# Shaping a minibinder for a restriction enzyme domain protein

Our target is a Bacteroidota protein containing a type I restriction enzyme R protein N-terminal domain. Its site combines a helical face, neighboring strands and their loops.

Here is the target: MSITPELNIPLYSSRLKVEDGIHFIFDEFRRKWVKLSPEEWVRQQFLMFLVKSLNYPASAIAVEKKLVYNGLTRRPDAVISGPNAALLMVIEFKKTDVVVDEKTFLQAATYISMLKTPYMLISNGLNHYCCYINRENNSISYLSKIPDYQELIDMVS

And here is our starting minibinder: MKEKKNGPEIEVQLENLAEIFKYVNKEGDVKEIRNKIPIGSDEWIFYLLRIIFYYGKLKNSKDEKEREEAKKKIKEIIKELLEYIEKVEKERQ

Folding the sequences together gives this model.
């Protein structure tokens, strides 16, 4: 597998370098160089897609933020914030050749239960799964498209 | 209502589990799904996320084997959920 495989979202210019045979990508959200891997490629390109195409503010995206809840440490791949620092979405990434399965959904469910976010998103760069969790009527909706940022805020208001 | 926004393509609710169960179980008796008792926590989310994962495959997959496996998985998860609800009911007595 290529370390920078083709995705089905627009690809964005990224800062890349090679140092001592190791490939790096500049993470625009954490403002540092990180090792490039197929999964990191998906993460960086997908988050840029959210910013550039779906109007998510870069400042609303927290990448690999350590969260502590009831003594448990969790680190979702990304968390999206809304107004008043409300947590709106948890995101999990996989590399393109990993089939998203039930276990992936259950990992996201753990984060949703901990963080109480109304949205969940899972992506391997080729298949994208976005769910809305409505605690008012105990329902979960499988969305046909990834909402833009304004739609995300409007649905939870 | 004609003005309803384009909602989600697939929606699963606790009160709709009986309809989903009937859809995937064409043989034998369909037992009443007990969803009148609040779970009290987010445990229902774990069951519903598993169901919606397979329900999406059932509705969208072009592979007959994948759809048959999805039906089987949905039935298993609904059964697990009903057992969980019954356990919670007993513990509340």
């Amino acid at each position: 597998m290529s370390i920078t495989p083709e995705l089905n979202i627009p690809l964005y210019s990224s800062r890349l370098k090679v140092e001592d045979g190791i490939h790096f990508i500049f993470d625009e959200f954490r403002r540092k160089w990180v090792k490039l891997s197929p999964e990191e490629w998906v993460r960086q390109q997908f988050l840029m897609f959210l910013v550039k195409s779906l109007n998510y503010p870069a400042s609303a995206i927290a990448v690999e933020k350590k969260l502590v809840y009831n003594g448990l440490t969790r680190r979702p791949d990304a968390v999206i914030s809304g107004p008043n620092a409300a947590l709106l979405m948890v995101i999990e990434f996989k590399k393109t050749d990993v089939v998203v399965d039930e276990k992936t959904f259950l990992q996201a469910a753990t984060y949703i239960s901990m963080l109480k976010t109304p949205y969940m998103l899972i992506s391997n760069g080729l298949n994208h799964y976005c769910c809305y969790i409505n605690r008012e009527n105990n329902s979960i909706s499988y969305l046909s498209k990834i909402p833009d940022y304004q739609e995300l805020i409007d649905m939870v208001s | 209502m004609k003005e309803k926004k384009n909602g989600p393509e697939i929606e699963v609710q606790l009160e709709n589990l009986a309809e989903i169960f009937k859809y995937v179980n064409k043989e034998g008796d369909v037992k009443e799904i007990r969803n009148k008792i609040p779970i009290g926590s987010d445990e229902w989310i774990f069951y519903l996320l598993r169901i919606i994962f397979y329900y999406g495959k059932l509705k969208n997959s072009k592979d007959e084997k994948e759809r048959e496996e999805a039906k089987k998985k949905i039935k298993e998860i609904i059964k697990e959920l009903l057992e969980y609800i019954e356990k919670v009911e007993k513990e509340r007595q």

The binder's first strand runs along target residues Ser139 to Tyr142. Its second helix lies across both that strand and the target helix spanning Glu102 to Ser113. The binder has 93 residues, so any higher number belongs to the target. All structures and binding effects here are computed, not measured, and may be mistaken.

## Trial 1

We begin with Q13S/D42S, and predicted binding improves. On the binder's strand, Ser13 rests against target Ser139, as glutamine did. On its second helix, Ser42 gives up aspartate's salt bridges to target Lys116 and Arg135, while Ile52 gains a backbone hydrogen bond to Tyr142. These contacts don't clearly explain the gain. We carry both swaps forward.

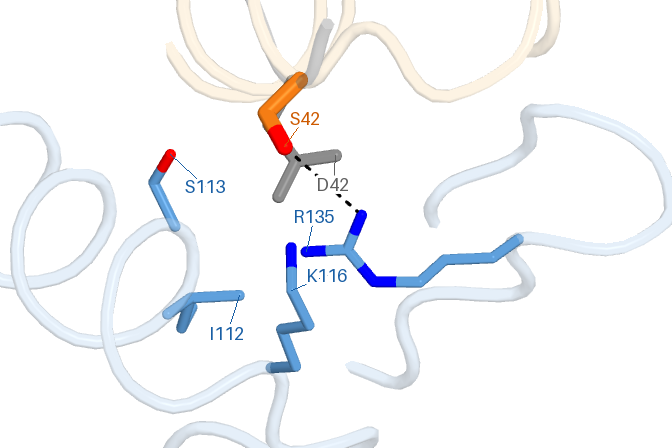
D42S near target Ser113, Lys116 and Arg135, with the old side chain gray, the new one orange and target residues blue. The close-ups each come from a single predicted structure, whose polar contacts are dashed; only those that persist from model to model count as bonds in the text.

## Trial 2

Next, E11R/F46V ranks far worse than the best design so far. The binder's Phe46 covers Ala109, Thr110 and Ser113 on the target helix, a surface the smaller valine hardly reaches. Arg11 only grazes the target strand, and binder Trp44 loses its hold on Ser139 and Ile140. Lost packing is a plausible cause, though either swap could contribute.

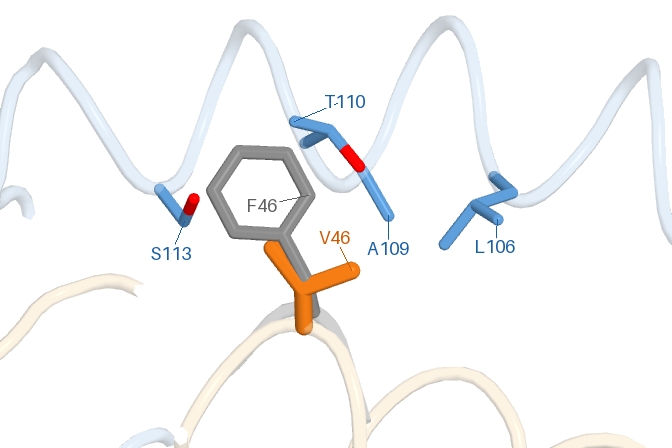
F46V beside target Leu106, Ala109, Thr110 and Ser113.

## Trial 3

With S13T/L49F, predicted binding is weaker. Thr13 keeps the contact with target Ser139. The binder's Leu49 sits among Ala109, Met120 and Ile140, and phenylalanine extends to Ile112 and Ile133 as well. But its helix neighbors Trp44 and Ile45 lose contacts, so the larger ring may crowd them.

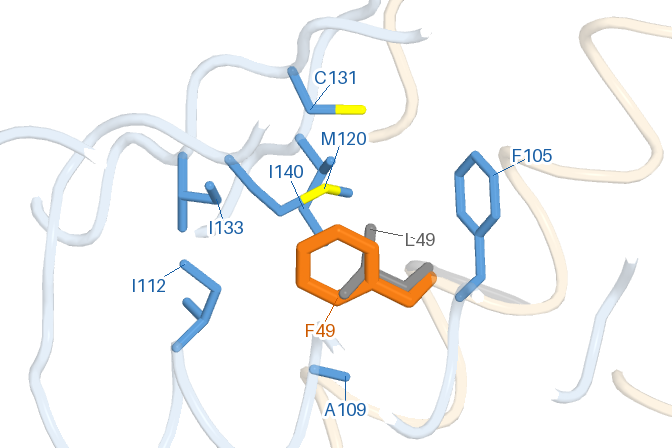
L49F among target Ala109, Ile112, Met120, Ile133 and Ile140.

## Trial 4

Now we try L48F alone, and by the model it is more likely to bind. Both side chains reach from the binder's second helix to target Ile140. The broader ring may cover that hydrophobic residue more fully, apparently outweighing a lost backbone hydrogen bond between binder Leu14 and target Asn138. We keep Phe48.

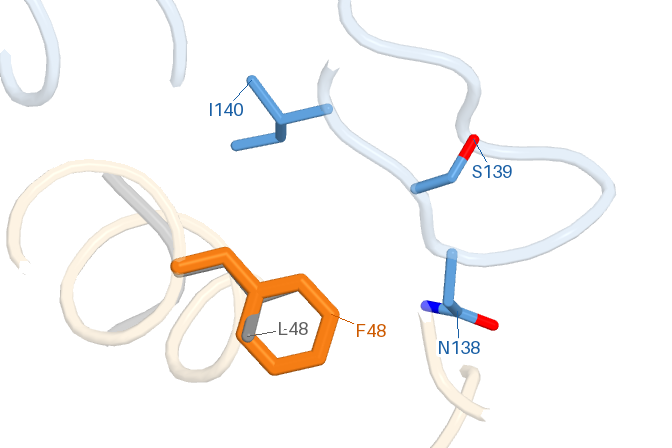
L48F next to target Asn138, Ser139 and Ile140.

## Trial 5

E11A/L14M/S42D leaves predicted binding essentially unchanged. Binder position 11 shifts its contact from target Ser139 to Ser141, and Met14 sits more loosely on Asn138 than leucine did. Asp42 restores the salt bridges to Lys116 and Arg135 without a net benefit, perhaps because water competes for those charges. We keep none of these swaps.

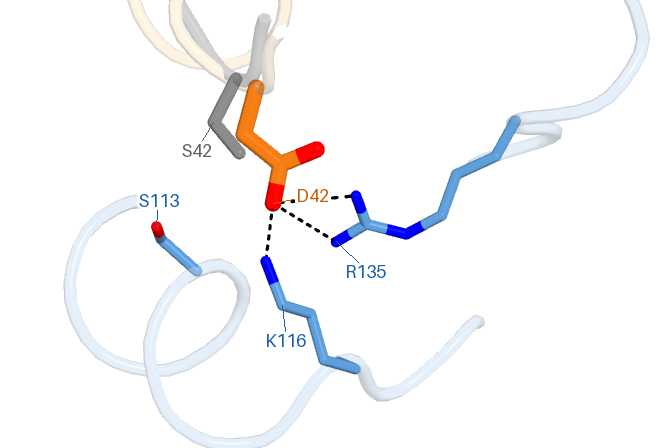
S42D with target Ser113, Lys116 and Arg135.

## Trial 6

For S42N/F53A, predicted binding is much weaker. Asn42 settles closer to target Ser113 than serine did. Farther along the binder helix, Phe53 spans Val100, Asp101, Glu102 and Phe105, whereas alanine reaches only Phe105. Removing the ring probably leaves this end of the site poorly covered.

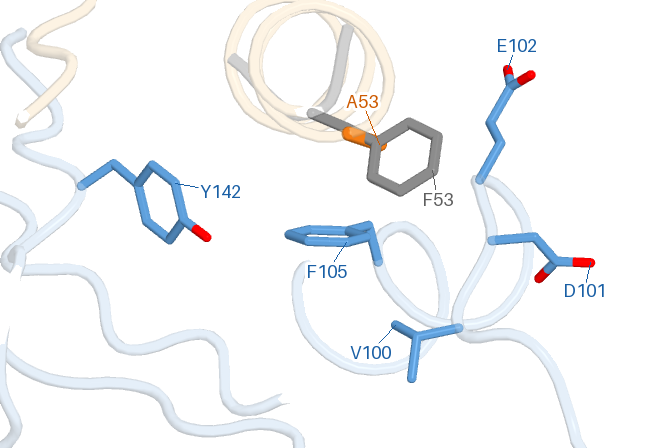
F53A facing target Val100, Asp101, Glu102 and Phe105.

## Trial 7

The combination V12F/W44L/F46V ranks far worse. Phe12 preserves the strand's backbone hydrogen bond to target Ile140. However, binder Trp44 spreads over Ile133, Arg135 and Asn138 through Ile140, and leucine finds no lasting contact there. Val46 again falls short of the target helix. Shrinking both aromatic side chains likely costs more than new contacts elsewhere can repay.

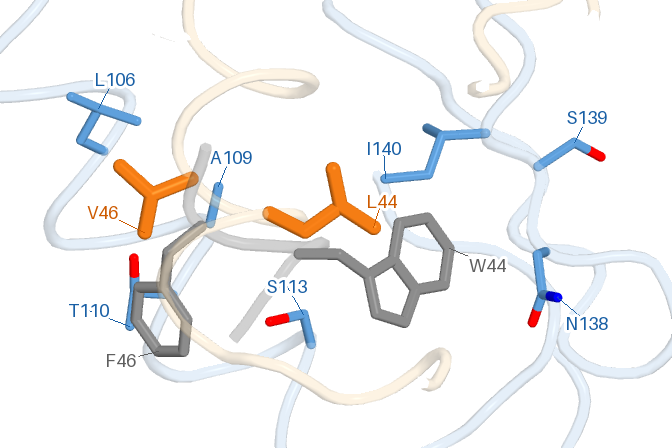
W44L/F46V near target Ala109, Thr110, Asn138 and Ile140.

## Trial 8

By the model, E11L/S13Q/I52M is far less likely to bind. Met52 retains isoleucine's contacts with target Ile140 through Tyr142, but the binder changes position. Residues 11 and 13 leave Ser139 for Tyr129 and a faint touch on Tyr142, respectively. Binder Ile10 and Val12 lose their backbone hydrogen bonds to the target. Broken strand pairing could explain the drop, though we can't assign it to one swap.

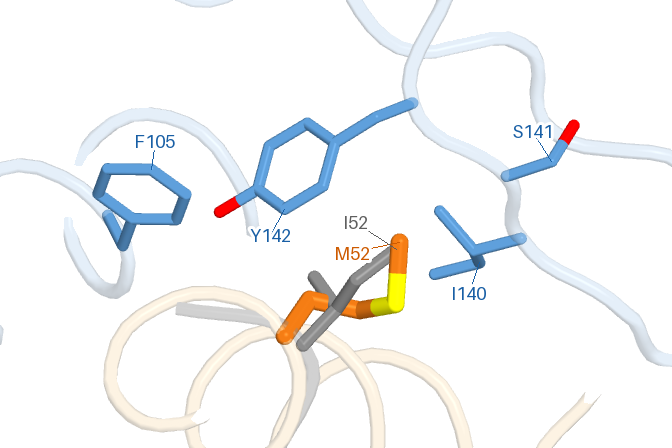
I52M beside target Phe105, Ile140, Ser141 and Tyr142.

## Trial 9

E9F/V12I reduces predicted binding. In the loop before the binder's strand, Glu9 only brushes target Tyr142, while phenylalanine lies against both Ser141 and Tyr142. Ile12 maintains valine's backbone bond to Ile140. Nothing in these contacts accounts for the decline.

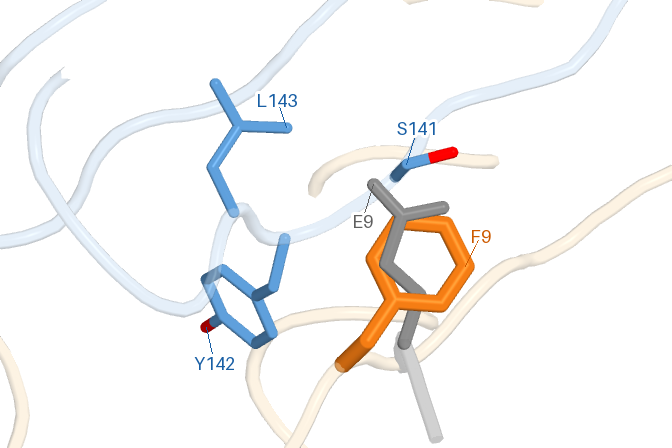
E9F alongside target Ser141, Tyr142 and Leu143.

## Trial 10

With E9T/V12Y/G56N, the design ranks far worse. Thr9 meets target Ser141, and Asn56, like glycine, scarcely reaches Tyr142. Tyr12 keeps its backbone bond and adds contact with Tyr142, but binder residues 10, 13 and 14 all lose packing. A bulky ring at position 12 may disturb how the strand sits.

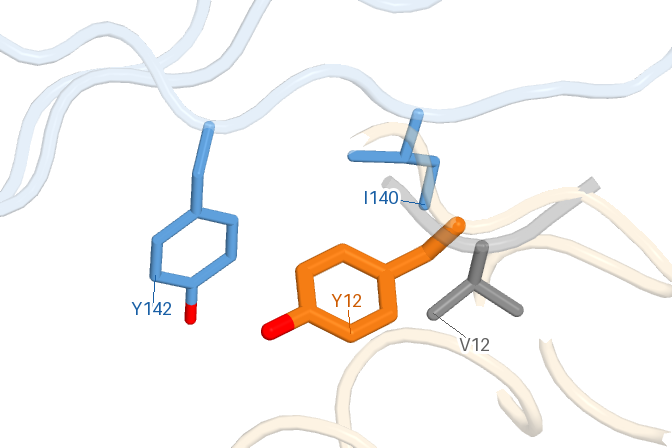
V12Y with target Ile140 and Tyr142.

## Trial 11

L14H/L49I ranks about level with the best design so far. The binder's His14 trades leucine's contact with target Asn138 for a hydrogen bond to the Asn137 backbone. Ile49 keeps Ala109, Met120 and Ile140 and adds Phe105, suggesting that this pocket accepts either similarly sized aliphatic residue. Neither swap goes forward.

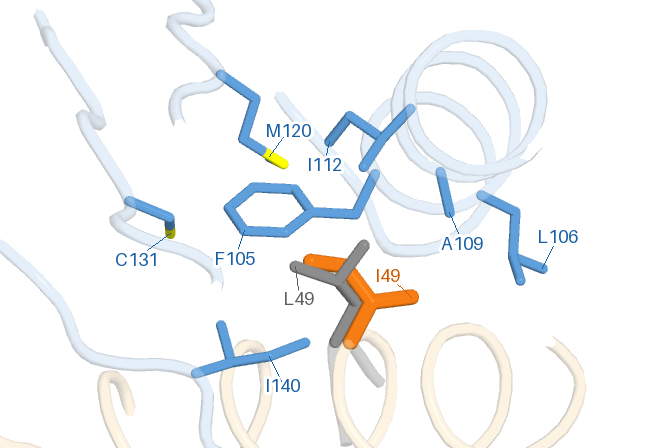
L49I among target Phe105, Ala109, Met120 and Ile140.

## Trial 12

After E11K/I39Y/W44F, predicted binding is reduced. Lys11 skims the target strand where glutamate rested on Ser139, and binder loop position 39 stays out of steady contact. Of tryptophan's broad footprint, Phe44 retains only target Asn138. That hints that size matters here, beyond simply being aromatic.

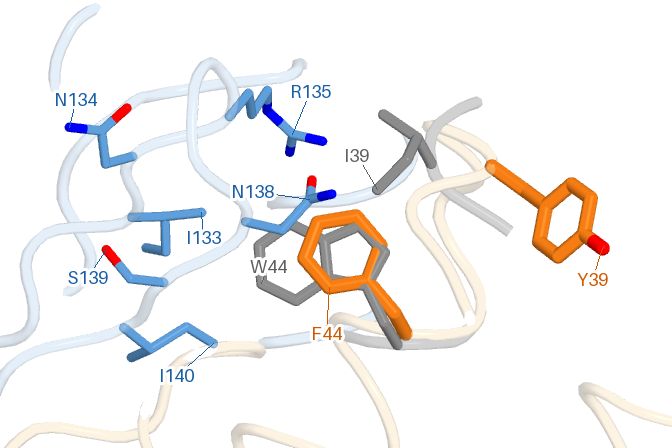
I39Y/W44F with target Ile133, Arg135, Asn138, Ser139 and Ile140.

## Trial 13

On its own, I52V ranks worse. The binder's Ile52 lies along target Ile140, Ser141 and Tyr142, with a backbone hydrogen bond to Tyr142. Valine, just one carbon smaller, keeps only Ile140. The extra reach probably helps seat the binder helix against the target strand.

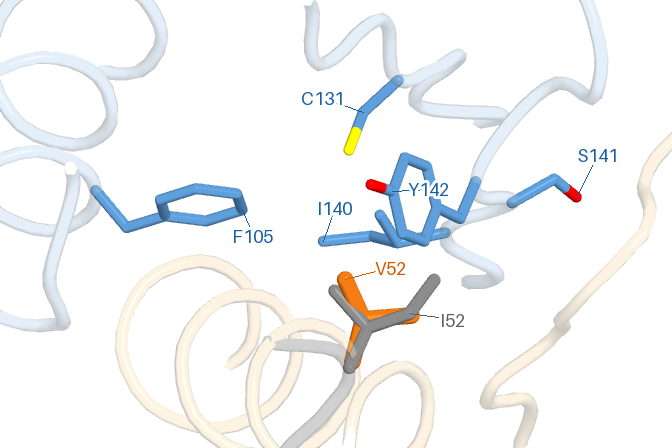
I52V near target Ile140, Ser141 and Tyr142.

## Trial 14

With L14V/F53I/I77Y, predicted binding is stronger. Where leucine simply leaned on target Asn138, Val14 forms a backbone hydrogen bond. Ile53 covers less than phenylalanine but, unlike alanine, holds both Glu102 and Phe105. From the binder's third helix, Tyr77 presses against and hydrogen-bonds to Glu102, which isoleucine hardly reached. The added bonds may drive the gain, but no swap is tested alone. All three go forward.

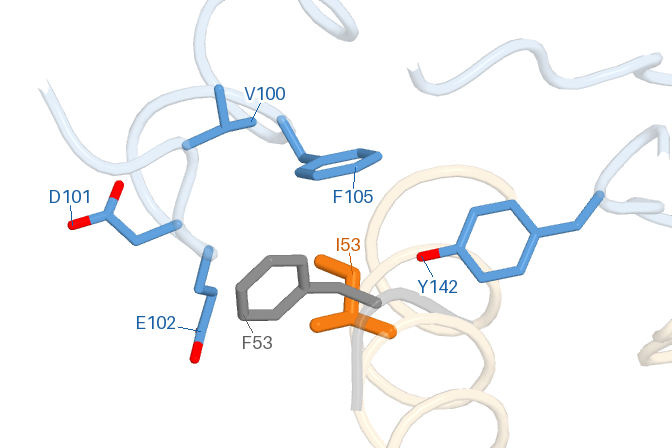
F53I facing target Val100, Asp101, Glu102 and Phe105.

## Trial 15

S13T/F46T sharply reduces predicted binding. Thr13 still meets target Ser139, but binder Glu11 loses that contact and Val14 loses its backbone bond to Asn138. Small, polar Thr46 only grazes Leu106 and Ala109, where phenylalanine covered Ala109 and Thr110. Again we suspect the missing ring, although position 46 never changes alone.

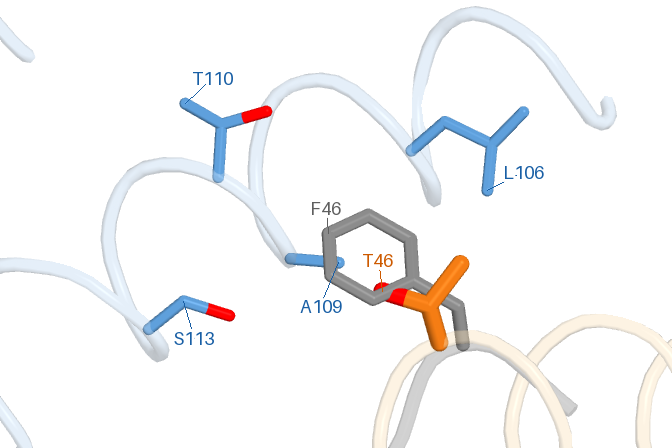
F46T beside target Leu106, Ala109, Thr110 and Ser113.

## What this target wants

The best design overall comes from trial 14. It carries Q13S/L14V/D42S/L48F/F53I/I77Y and ranks far better than the start.

Here is its sequence: MKEKKNGPEIEVSVENLAEIFKYVNKEGDVKEIRNKIPIGSSEWIFYFLRIIIYYGKLKNSKDEKEREEAKKKIKEYIKELLEYIEKVEKERQ

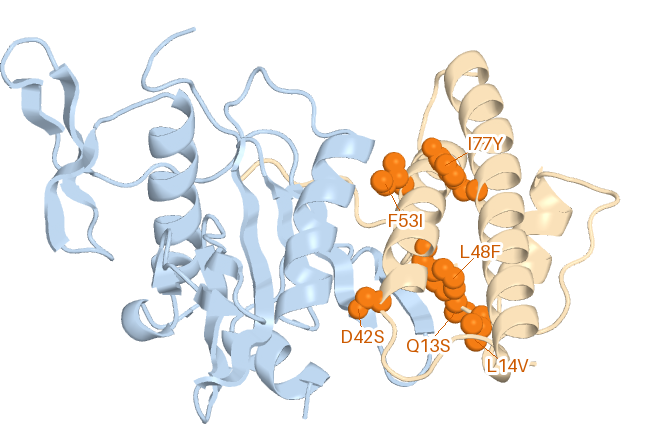
The final complex, with the target pale blue, the binder pale orange and side chains that differ from the start as orange spheres.

The predictions favor a binder strand whose backbone pairs, at positions 10, 12 and 14, with target Tyr142, Ile140 and Asn138. Beside it, they favor a hydrophobic helix face: tryptophan at 44, phenylalanine at 46 and 48, leucine or isoleucine at 49, isoleucine at 52 and a substantial nonpolar residue at 53. In the best model, binder Arg50, Tyr54 and Tyr77 surround target Glu102 with a positive charge and hydrogen-bond donors, while serine suffices at 42.

The predictions argue against shrinking binder positions 44, 46 or 52, cutting 53 to alanine, enlarging 12 or 49, or placing a positive charge at 11. Apart from position 52, those cautions rest on combined swaps, so we should hold them more loosely.